Student: The target is biotin carboxylase from Bacillota: MFSKILVANRGEIAVRIIRACRELGIHTVAVYSEADKDALHAELADEAICIGPARSSDSYLNVQQILSAAHVTKAEAIHPGFGFLSENARFAEMCEEMNVVLSVPKVKQLMIWATKSTLEN

The starting nanobody, numbered sequentially, is: EVQLVESGGGLVQPGGSLTLSCAASGFTLSSYFTAWYRQAPGKKRELVAGIYSDGDTDYMDSVKGRFTISRDNAKNSVYLQMNSLRAEDTAVYYCATWPPRETDRRRRVYDAPLWGQGTLVTVSS

Backbone model:
């Protein structure tokens, strides 16, 4: 179980992941573009870090900025959510190169655990 | 005024060595994560090495054992010692830092990073 995860997404996708991590006692880092400075996901997370200007290609799709954010905040893993970098093979390669765990296999596991916990109460 | 200034780049033969310097003014480097990035022609900037406020370091795999990042708090500077240089290390090298913004709840929020202007390293025979 990771103690700190960076959520490389925004909006409802990011909020759901952050809330699931909170249920599991996992600290979260939200990323945000300059246009999303006051977004709910960035306010909800335990830490927040700006990754670039408003254009997605310069922010949420910028692999080097996402990896840098993980290093700056000492996040153990990156949870890409859906869309953006979630199916990007180059991003997966760069995570391995920089010794950052890509949480793709554990993304599904975290989502399952959070959903089960919510339903059982 | 806050700024970072890189120096020490130059032309070197393969197998050679260079030391890059990153001097900070207007703030204390030792309080933040500071890192070296590089950008080869036609490529995006990539993280090379970083040093944390507590002194821990990280490196990209291709430079481990060849490059060493260090910090001198008295000179408010970060260095990159580059040994066994290869043609693929040719790039403009930048230093950057990510100062946290204080919030009411002491929650860490980081604005966009502060970048230096870069220093060119050319490795050619």
């Amino acid at each position: 179980m990771f103690s700190k995860i960076l959520v490389a997404n925004r909006g409802e996708i990011a909020v759901r992941i952050i809330r699931a991590c909170r249920e599991l006692g996992i600290h979260t880092v939200a990323v945000y573009s300059e246009a999303d400075k006051d977004a709910l996901h960035a306010e909800l997370a335990d830490e927040a870090i700006c990754i670039g200007p408003a254009r997605s290609s310069d922010s949420y799709l910028n692999v080097q900025q996402i990896l840098s954010a993980a290093h700056v905040t000492k996040a153990e893993a990156i949870h890409p959510g859906f869309g953006f970098l979630s199916e990007n093979a180059r991003f997966a390669e760069m995570c391995e190169e920089m010794n950052v765990v890509l949480s793709v296999p554990k993304v599904k596991q975290l989502m399952i655990w959070a959903t089960k916990s919510t339903l059982e109460n | 005024e806050v700024q970072l200034v890189e120096s020490g780049g130059g032309l070197v033969q393969p197998g050679g060595s260079l030391t890059l310097s990153c001097a900070a003014s207007g703030f204390t480097l030792s309080s933040y994560f500071t890192a070296w990035y590089r950008q080869a022609p036609g490529k995006k900037r990539e993280l090379v090495a970083g040093i944390y406020s507590d002194g821990d370091t990280d490196y990209m795999d291709s430079v481990k054992g060849r490059f060493t990042i260090s910090r001198d708090n008295a000179k408010n500077s970060v260095y990159l010692q580059m040994n066994s240089l290869r043609a693929e290390d040719t790039a403009v090298y930048y230093c950057a830092t990510w100062p946290p913004r204080e919030t009411d709840r002491r929650r860490r929020v980081y604005d966009a990073p502060l970048w230096g202007q870069g220093t060119l390293v050319t490795v050619s025979s």

All structures and outcomes here are computed predictions, not measurements.

Does the binder edit set F33W/W98K/R107M raise, lower or preserve binding?

Tutor: It lowers predicted binding sharply. Originally, binder Phe33 touches target His71 and Val72, Trp98 meets target Ile49, Ser68 and Val72, and Arg107 hydrogen-bonds to the target backbone. The mutant has no reliable pose, perhaps because lysine brings charge to a largely nonpolar patch.

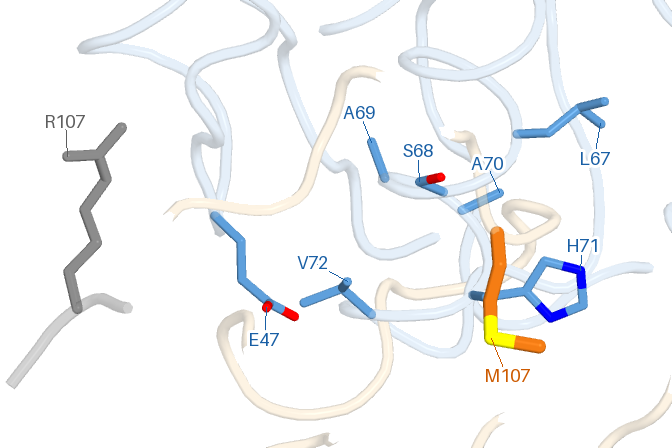
R107M overlaid on the starting pose, with the old side chain gray, the new one orange, and target residues including Glu47, Ser68 and His71 blue. These views use one predicted model apiece and draw its polar contacts as dashes; the description keeps to bonds found in a majority of the models.

Student: Is D58Y/A112S harmful or helpful to the complex?

Tutor: Helpful, by prediction, so this becomes the current lead. In CDR2, Asp58's hydrogen bond to target His71 gives way to a tyrosine ring against His71 and Met98, plausibly covering more nonpolar surface. In CDR3, Ser112 adds a hydrogen bond to target Glu34. Either edit could be responsible.

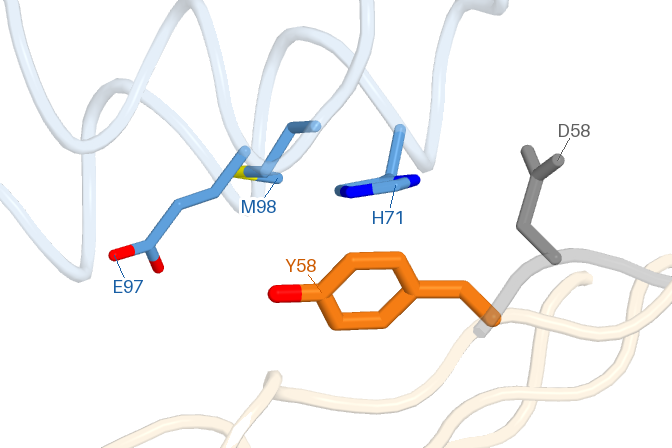
D58Y beside target His71, Glu97 and Met98.

Student: Would you expect F33Y/D111L to help the binder engage the target?

Tutor: No, it should greatly hinder engagement, and no dependable pose emerges. Leucine cannot replace the side-chain hydrogen bond from binder Asp111 to target Tyr32, and the added hydroxyl at 33 may fit poorly near target Val72.

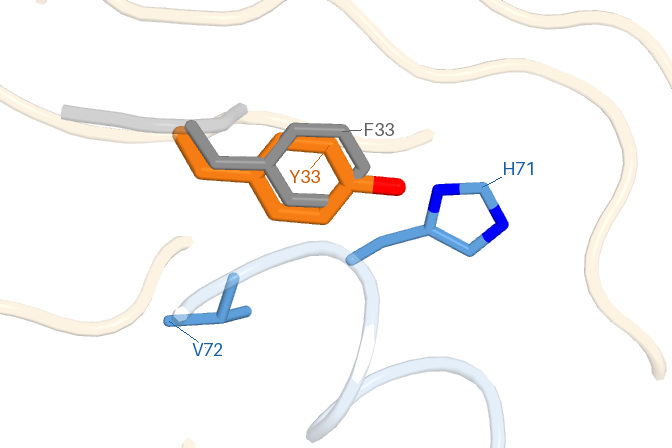
F33Y with target His71 and Val72.

Student: How would you tag Y52H/P99I/P113A: better, worse or tie?

Tutor: Far better in the predictions, making it the current lead. Tyr52 in CDR2 leaned on target His71 and Lys74 and hydrogen-bonded to His71. The smaller His52 bonds to that residue's backbone and still touches Lys74, which gains a salt bridge to binder Asp56. Ser112 loses its bond to the target. CDR3 positions 99 and 113 make no lasting contact before or after, though removing prolines could alter the loop's shape, so the credit stays undivided.

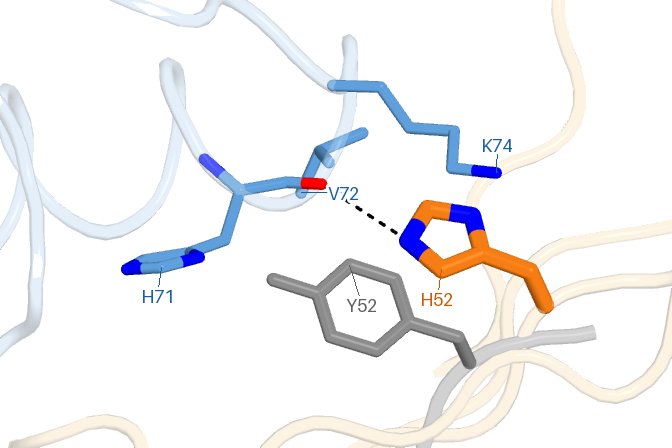
Y52H among target His71, Val72 and Lys74.

Student: What is the impact of F33M/V109W/Y110F on binding strength?

Tutor: Predicted strength decreases greatly. Binder Met33 still meets target Val72, and Trp109 reaches beyond target Tyr32 to Ala42, Glu43 and Ala48. Phe110 in CDR3 keeps its backbone bonds to target Ala48 and Cys50 but loses Val72. That loss may matter, although the contacts hardly explain so large a drop.

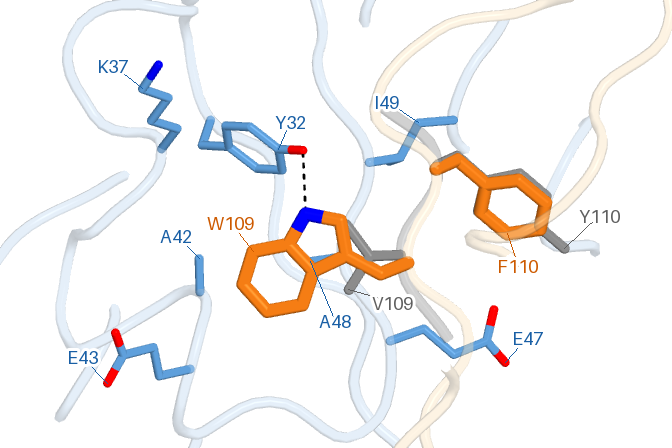
V109W/Y110F with target Tyr32, Ala42, Glu43, Ala48 and Ile49.

Student: If R105H/R107H/Y110V went in, would the complex be more or less stable?

Tutor: Much less stable, as modelled. Binder Val110 retains the backbone pairing and target Ile49, but falls short of Val72 and Thr73, which tyrosine reached. His107 loses arginine's hydrogen bond to the backbone of target Ala42. Binder position 105 had little contact to lose.

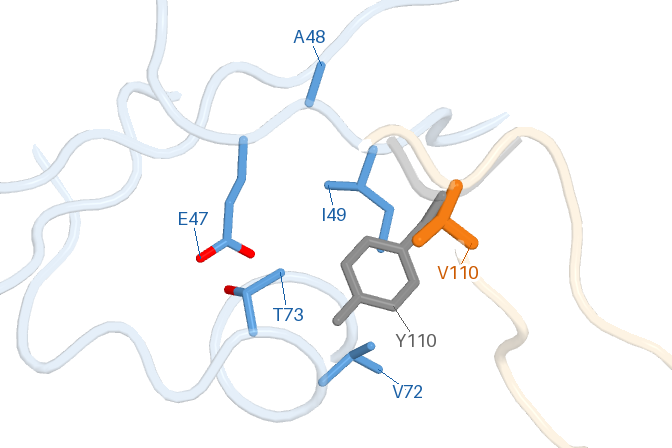
Y110V near target Ile49, Val72 and Thr73.

Student: Does Y58L/Y110M raise, lower or preserve binding?

Tutor: It lowers computed binding substantially. Binder Leu58 keeps target His71 but loses Met98, while Met110 keeps target Ile49 and Val72 but loses Thr73. Both replacements are hydrophobic, suggesting that the shape and reach of the rings matter too.

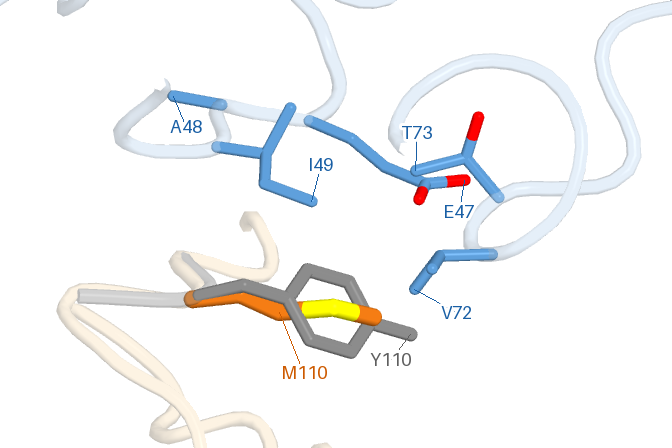
Y110M with target Ala48, Ile49, Val72 and Thr73.

Student: Is F33N/H52Y/Y110F harmful or helpful?

Tutor: Harmful, the prediction says. Binder Asn33 trades nonpolar contact with target Val72 for a hydrogen bond to its backbone, and Phe110 again loses Val72. Tyr52 makes the same contacts as histidine, but the bridge from binder Asp56 to target Lys74 disappears. Any of these could contribute.

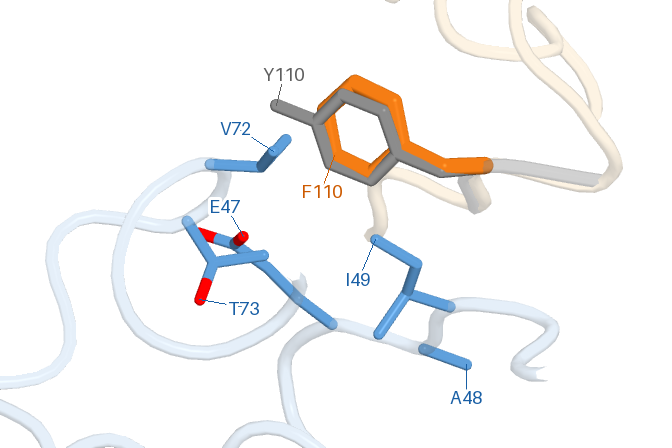
Y110F beside target Ile49, Val72 and Thr73.

Student: Should F33N/W98F/R107G help engagement?

Tutor: No, it is expected to hinder it badly. Binder Phe98 still touches target Ile49 and Val72, and Asn33 again bonds to the target backbone. Gly107 gives up the bond to target Ala42 and the contact with Glu43, and may loosen CDR3. Binder Tyr110 also slips off target Val72.

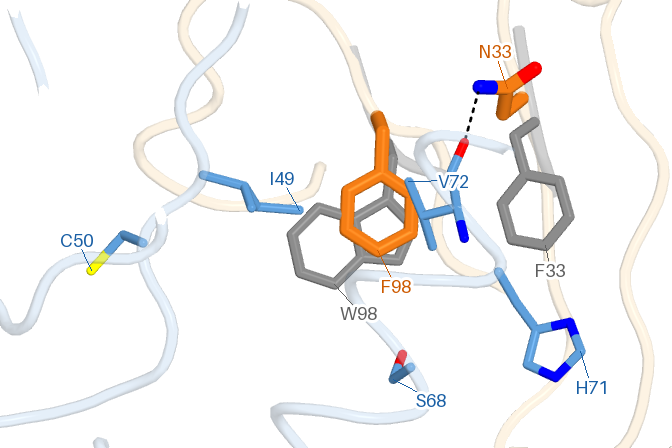
F33N/W98F with target Ile49, Ser68, His71 and Val72.

Student: Better, worse or tie for H52Y/Y58S/P100L?

Tutor: Far worse, as computed. Binder Ser58 only grazes target His71 and loses Met98, probably leaving exposed a patch the ring covered. Tyr52 retains histidine's contacts, and neither residue at binder position 100 engages the target consistently, though indirect effects remain possible.

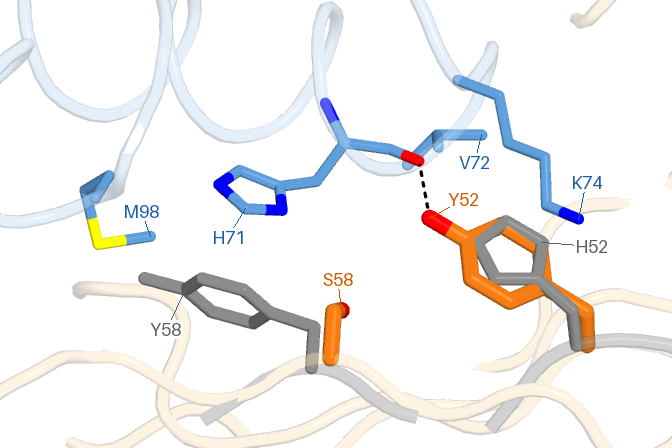
H52Y/Y58S near target His71, Lys74 and Met98.

Student: How does F33H/Y58F affect binding strength?

Tutor: Predicted strength decreases. Binder Phe58 preserves the contacts with target His71 and Met98, while His33 keeps target Val72 and adds His71. Binder Asp56 sits less snugly against target Lys74, but the contacts give no clear explanation.

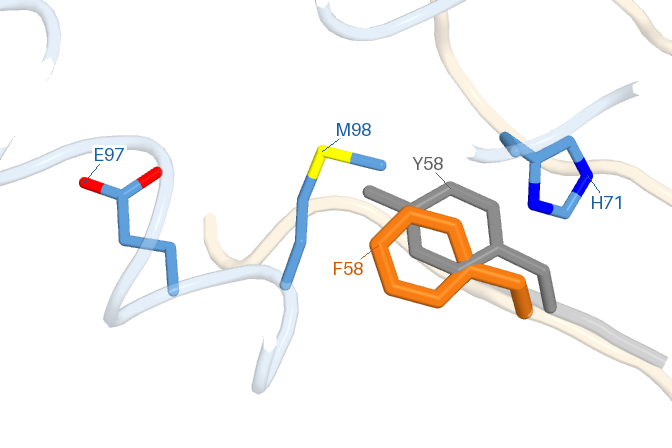
Y58F with target His71, Glu97 and Met98.

Student: With D54N/W98R/V109L, would the complex be more or less stable?

Tutor: Far less stable in the model, and the pose moves. Neutral Asn54 loses the salt bridge to target Lys74, Arg98 leaves target Ile49 and scarcely reaches Val72, and Leu109 leaves target Tyr32. As with lysine earlier, a charge seems a poor substitute for the binder's Trp98.

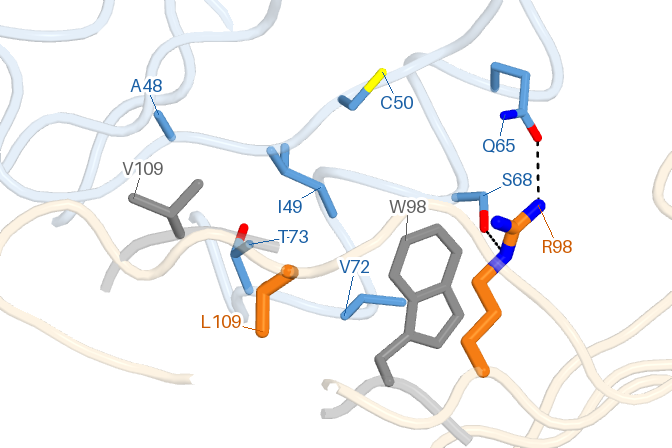
W98R/V109L with target Ala48, Ile49, Gln65 and Val72.

Student: Does H52L/Y110I raise, lower or preserve binding?

Tutor: It lowers predicted binding steeply, leaving no trustworthy pose to inspect. Leucine cannot reproduce histidine's hydrogen bond to the backbone of target His71, and isoleucine probably lacks tyrosine's reach from target Ile49 to Thr73.

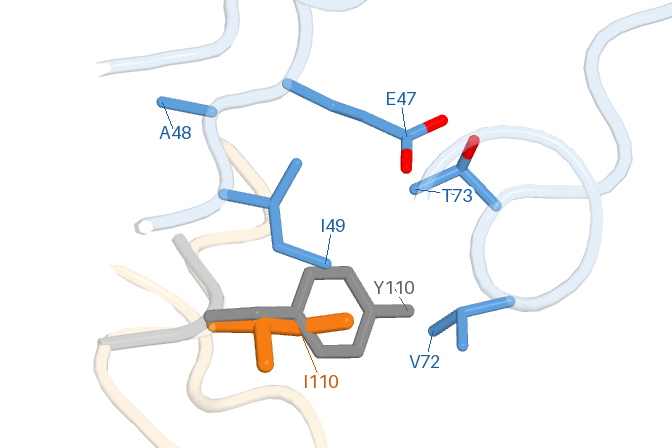
Y110I near target Ile49, Val72 and Thr73.

Student: Is R108K/V109N/Y110E harmful or helpful?

Tutor: Very harmful by prediction, and the binder cannot be placed with confidence. In the current lead, this CDR3 stretch pairs backbone to backbone with target Ala48 and Cys50 while covering Tyr32, Ile49 and Val72. Polar asparagine and charged glutamate are plausibly costly to bury there.

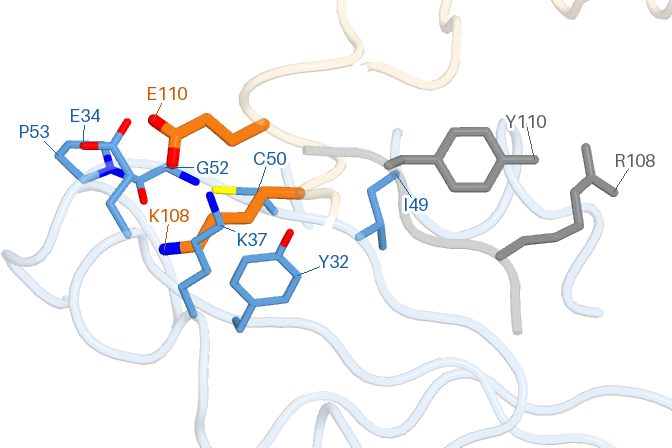
R108K/Y110E overlaid on the current lead's pose, with target Tyr32, Glu34, Ile49 and Cys50.

Student: Would you expect Y58L/R107Y/R108F to help?

Tutor: No, it should hinder engagement. Binder Leu58 again misses target Met98. Tyr107 keeps target Asp46 but loses Ala42 and Glu43, and Phe108 keeps its backbone bond but loses target Glu47. Arginines may suit this acidic stretch better than rings do.

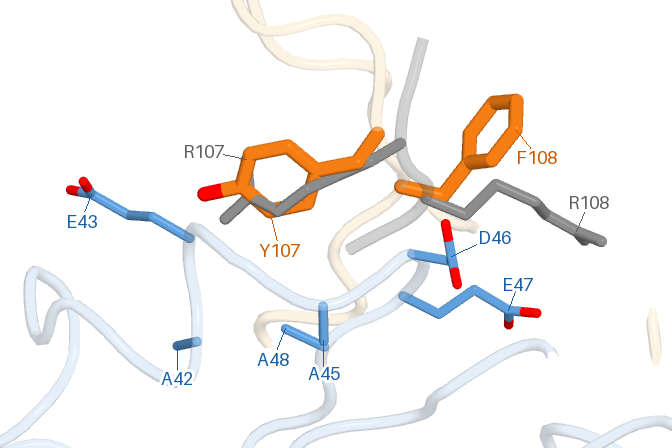
R107Y/R108F beside target Ala42, Glu43, Asp46 and Glu47.

Student: Which tag fits D54W/V109W: better, worse or tie?

Tutor: Worse, by a wide predicted margin. Binder Trp54 touches target Lys74 but cannot form aspartate's salt bridge. Trp109 again hydrogen-bonds to target Tyr32 and spreads over Ala42, Glu43 and Ala48, while framework Glu46 and Leu47 lose contact with target Gln64 and His71, respectively. A broader local footprint need not improve the whole interface.

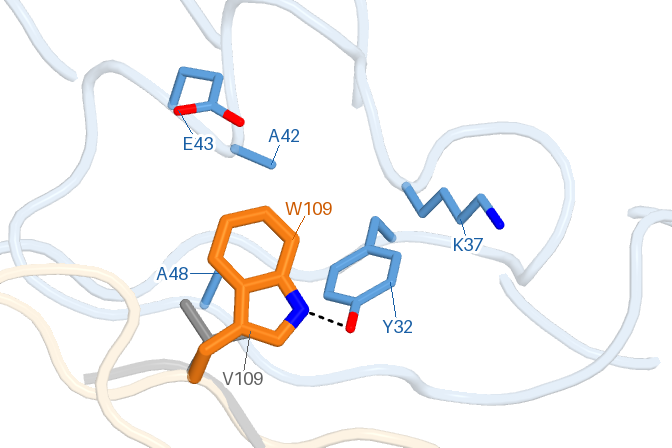
V109W among target Tyr32, Ala42, Glu43 and Ala48.

Student: What does F33V/H52E do to binding strength?

Tutor: Modelled strength falls greatly. Binder Val33 retains target Val72, and Glu52 gains a salt bridge to target Lys74, with its hydrogen bond moving off the His71 backbone to the side chain. The contacts do not readily explain the fall, though another acid near binder Asp54 and Asp56 might crowd negative charge.

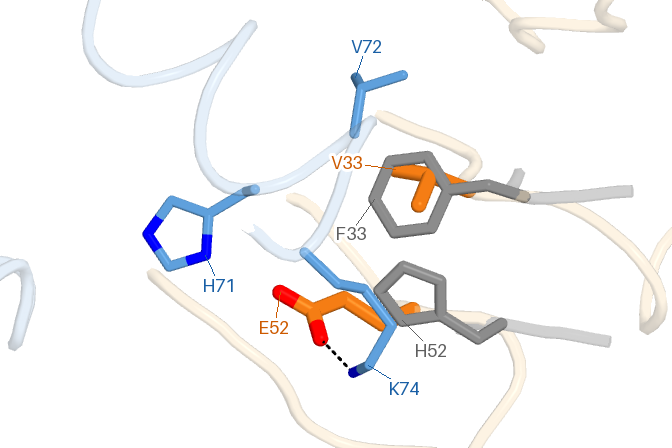
F33V/H52E with target His71, Val72 and Lys74.

Student: Would F33W/Y58F/R107P make the complex more or less stable?

Tutor: Less stable, by prediction. Binder Trp33 adds target His71 to its Val72 contact, and Phe58 keeps tyrosine's partners. Pro107 touches target Glu43, Glu47 and Ala48 but loses the bond to Ala42, and binder His52 loses its bond to target His71. Those missing hydrogen bonds may outweigh the added contact.

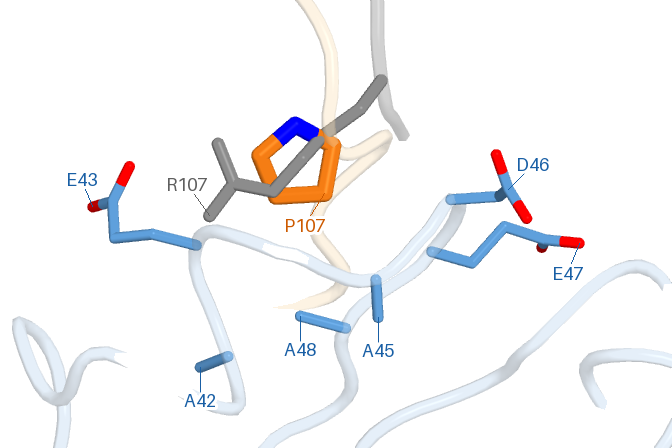
R107P near target Ala42, Glu43, Glu47 and Ala48.

Student: Which design is best overall?

Tutor: The one carrying D58Y/A112S and Y52H/P99I/P113A, predicted to be far better than the start: EVQLVESGGGLVQPGGSLTLSCAASGFTLSSYFTAWYRQAPGKKRELVAGIHSDGDTYYMDSVKGRFTISRDNAKNSVYLQMNSLRAEDTAVYYCATWIPRETDRRRRVYDSALWGQGTLVTVSS

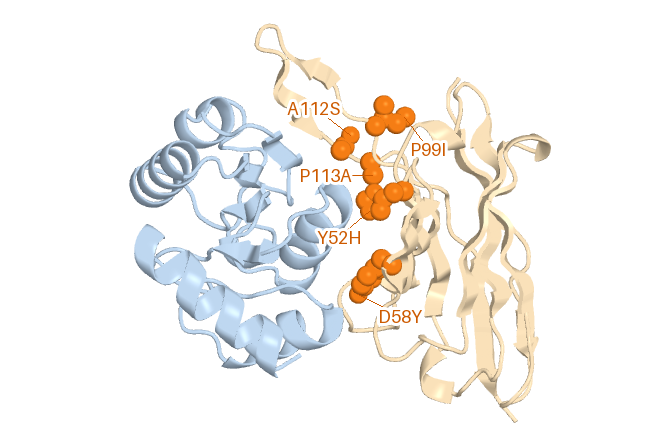
The final complex, with the target pale blue, the binder pale orange, and side chains that differ from the start as orange spheres.

Student: What does this target want from a binder?

Tutor: The predictions favor a CDR3 whose backbone at 108 and 110 pairs with the target strand at Ala48 and Cys50. That pairing survives in several poorer mutants, so side chains appear to matter as well: large aromatic Trp98 and Tyr110 over target Ile49 and Val72, compact Val109 and hydrogen-bonding Asp111 at target Tyr32, and long, positive Arg107 by target Ala42, Glu43 and Asp46.

Around the target's His71 helix, they favor binder Phe33 against target Val72, Tyr58 spanning target His71 and Met98, His52 bonding to the target backbone, and acidic Asp54 and Asp56 paired with target Lys74.

Because the edits came in groups, each preference is an inference. The predictions argue against charge at binder position 98, replacing Tyr110, Phe33 or Arg107, shrinking Tyr58, removing the acid at 54, and enlarging Val109.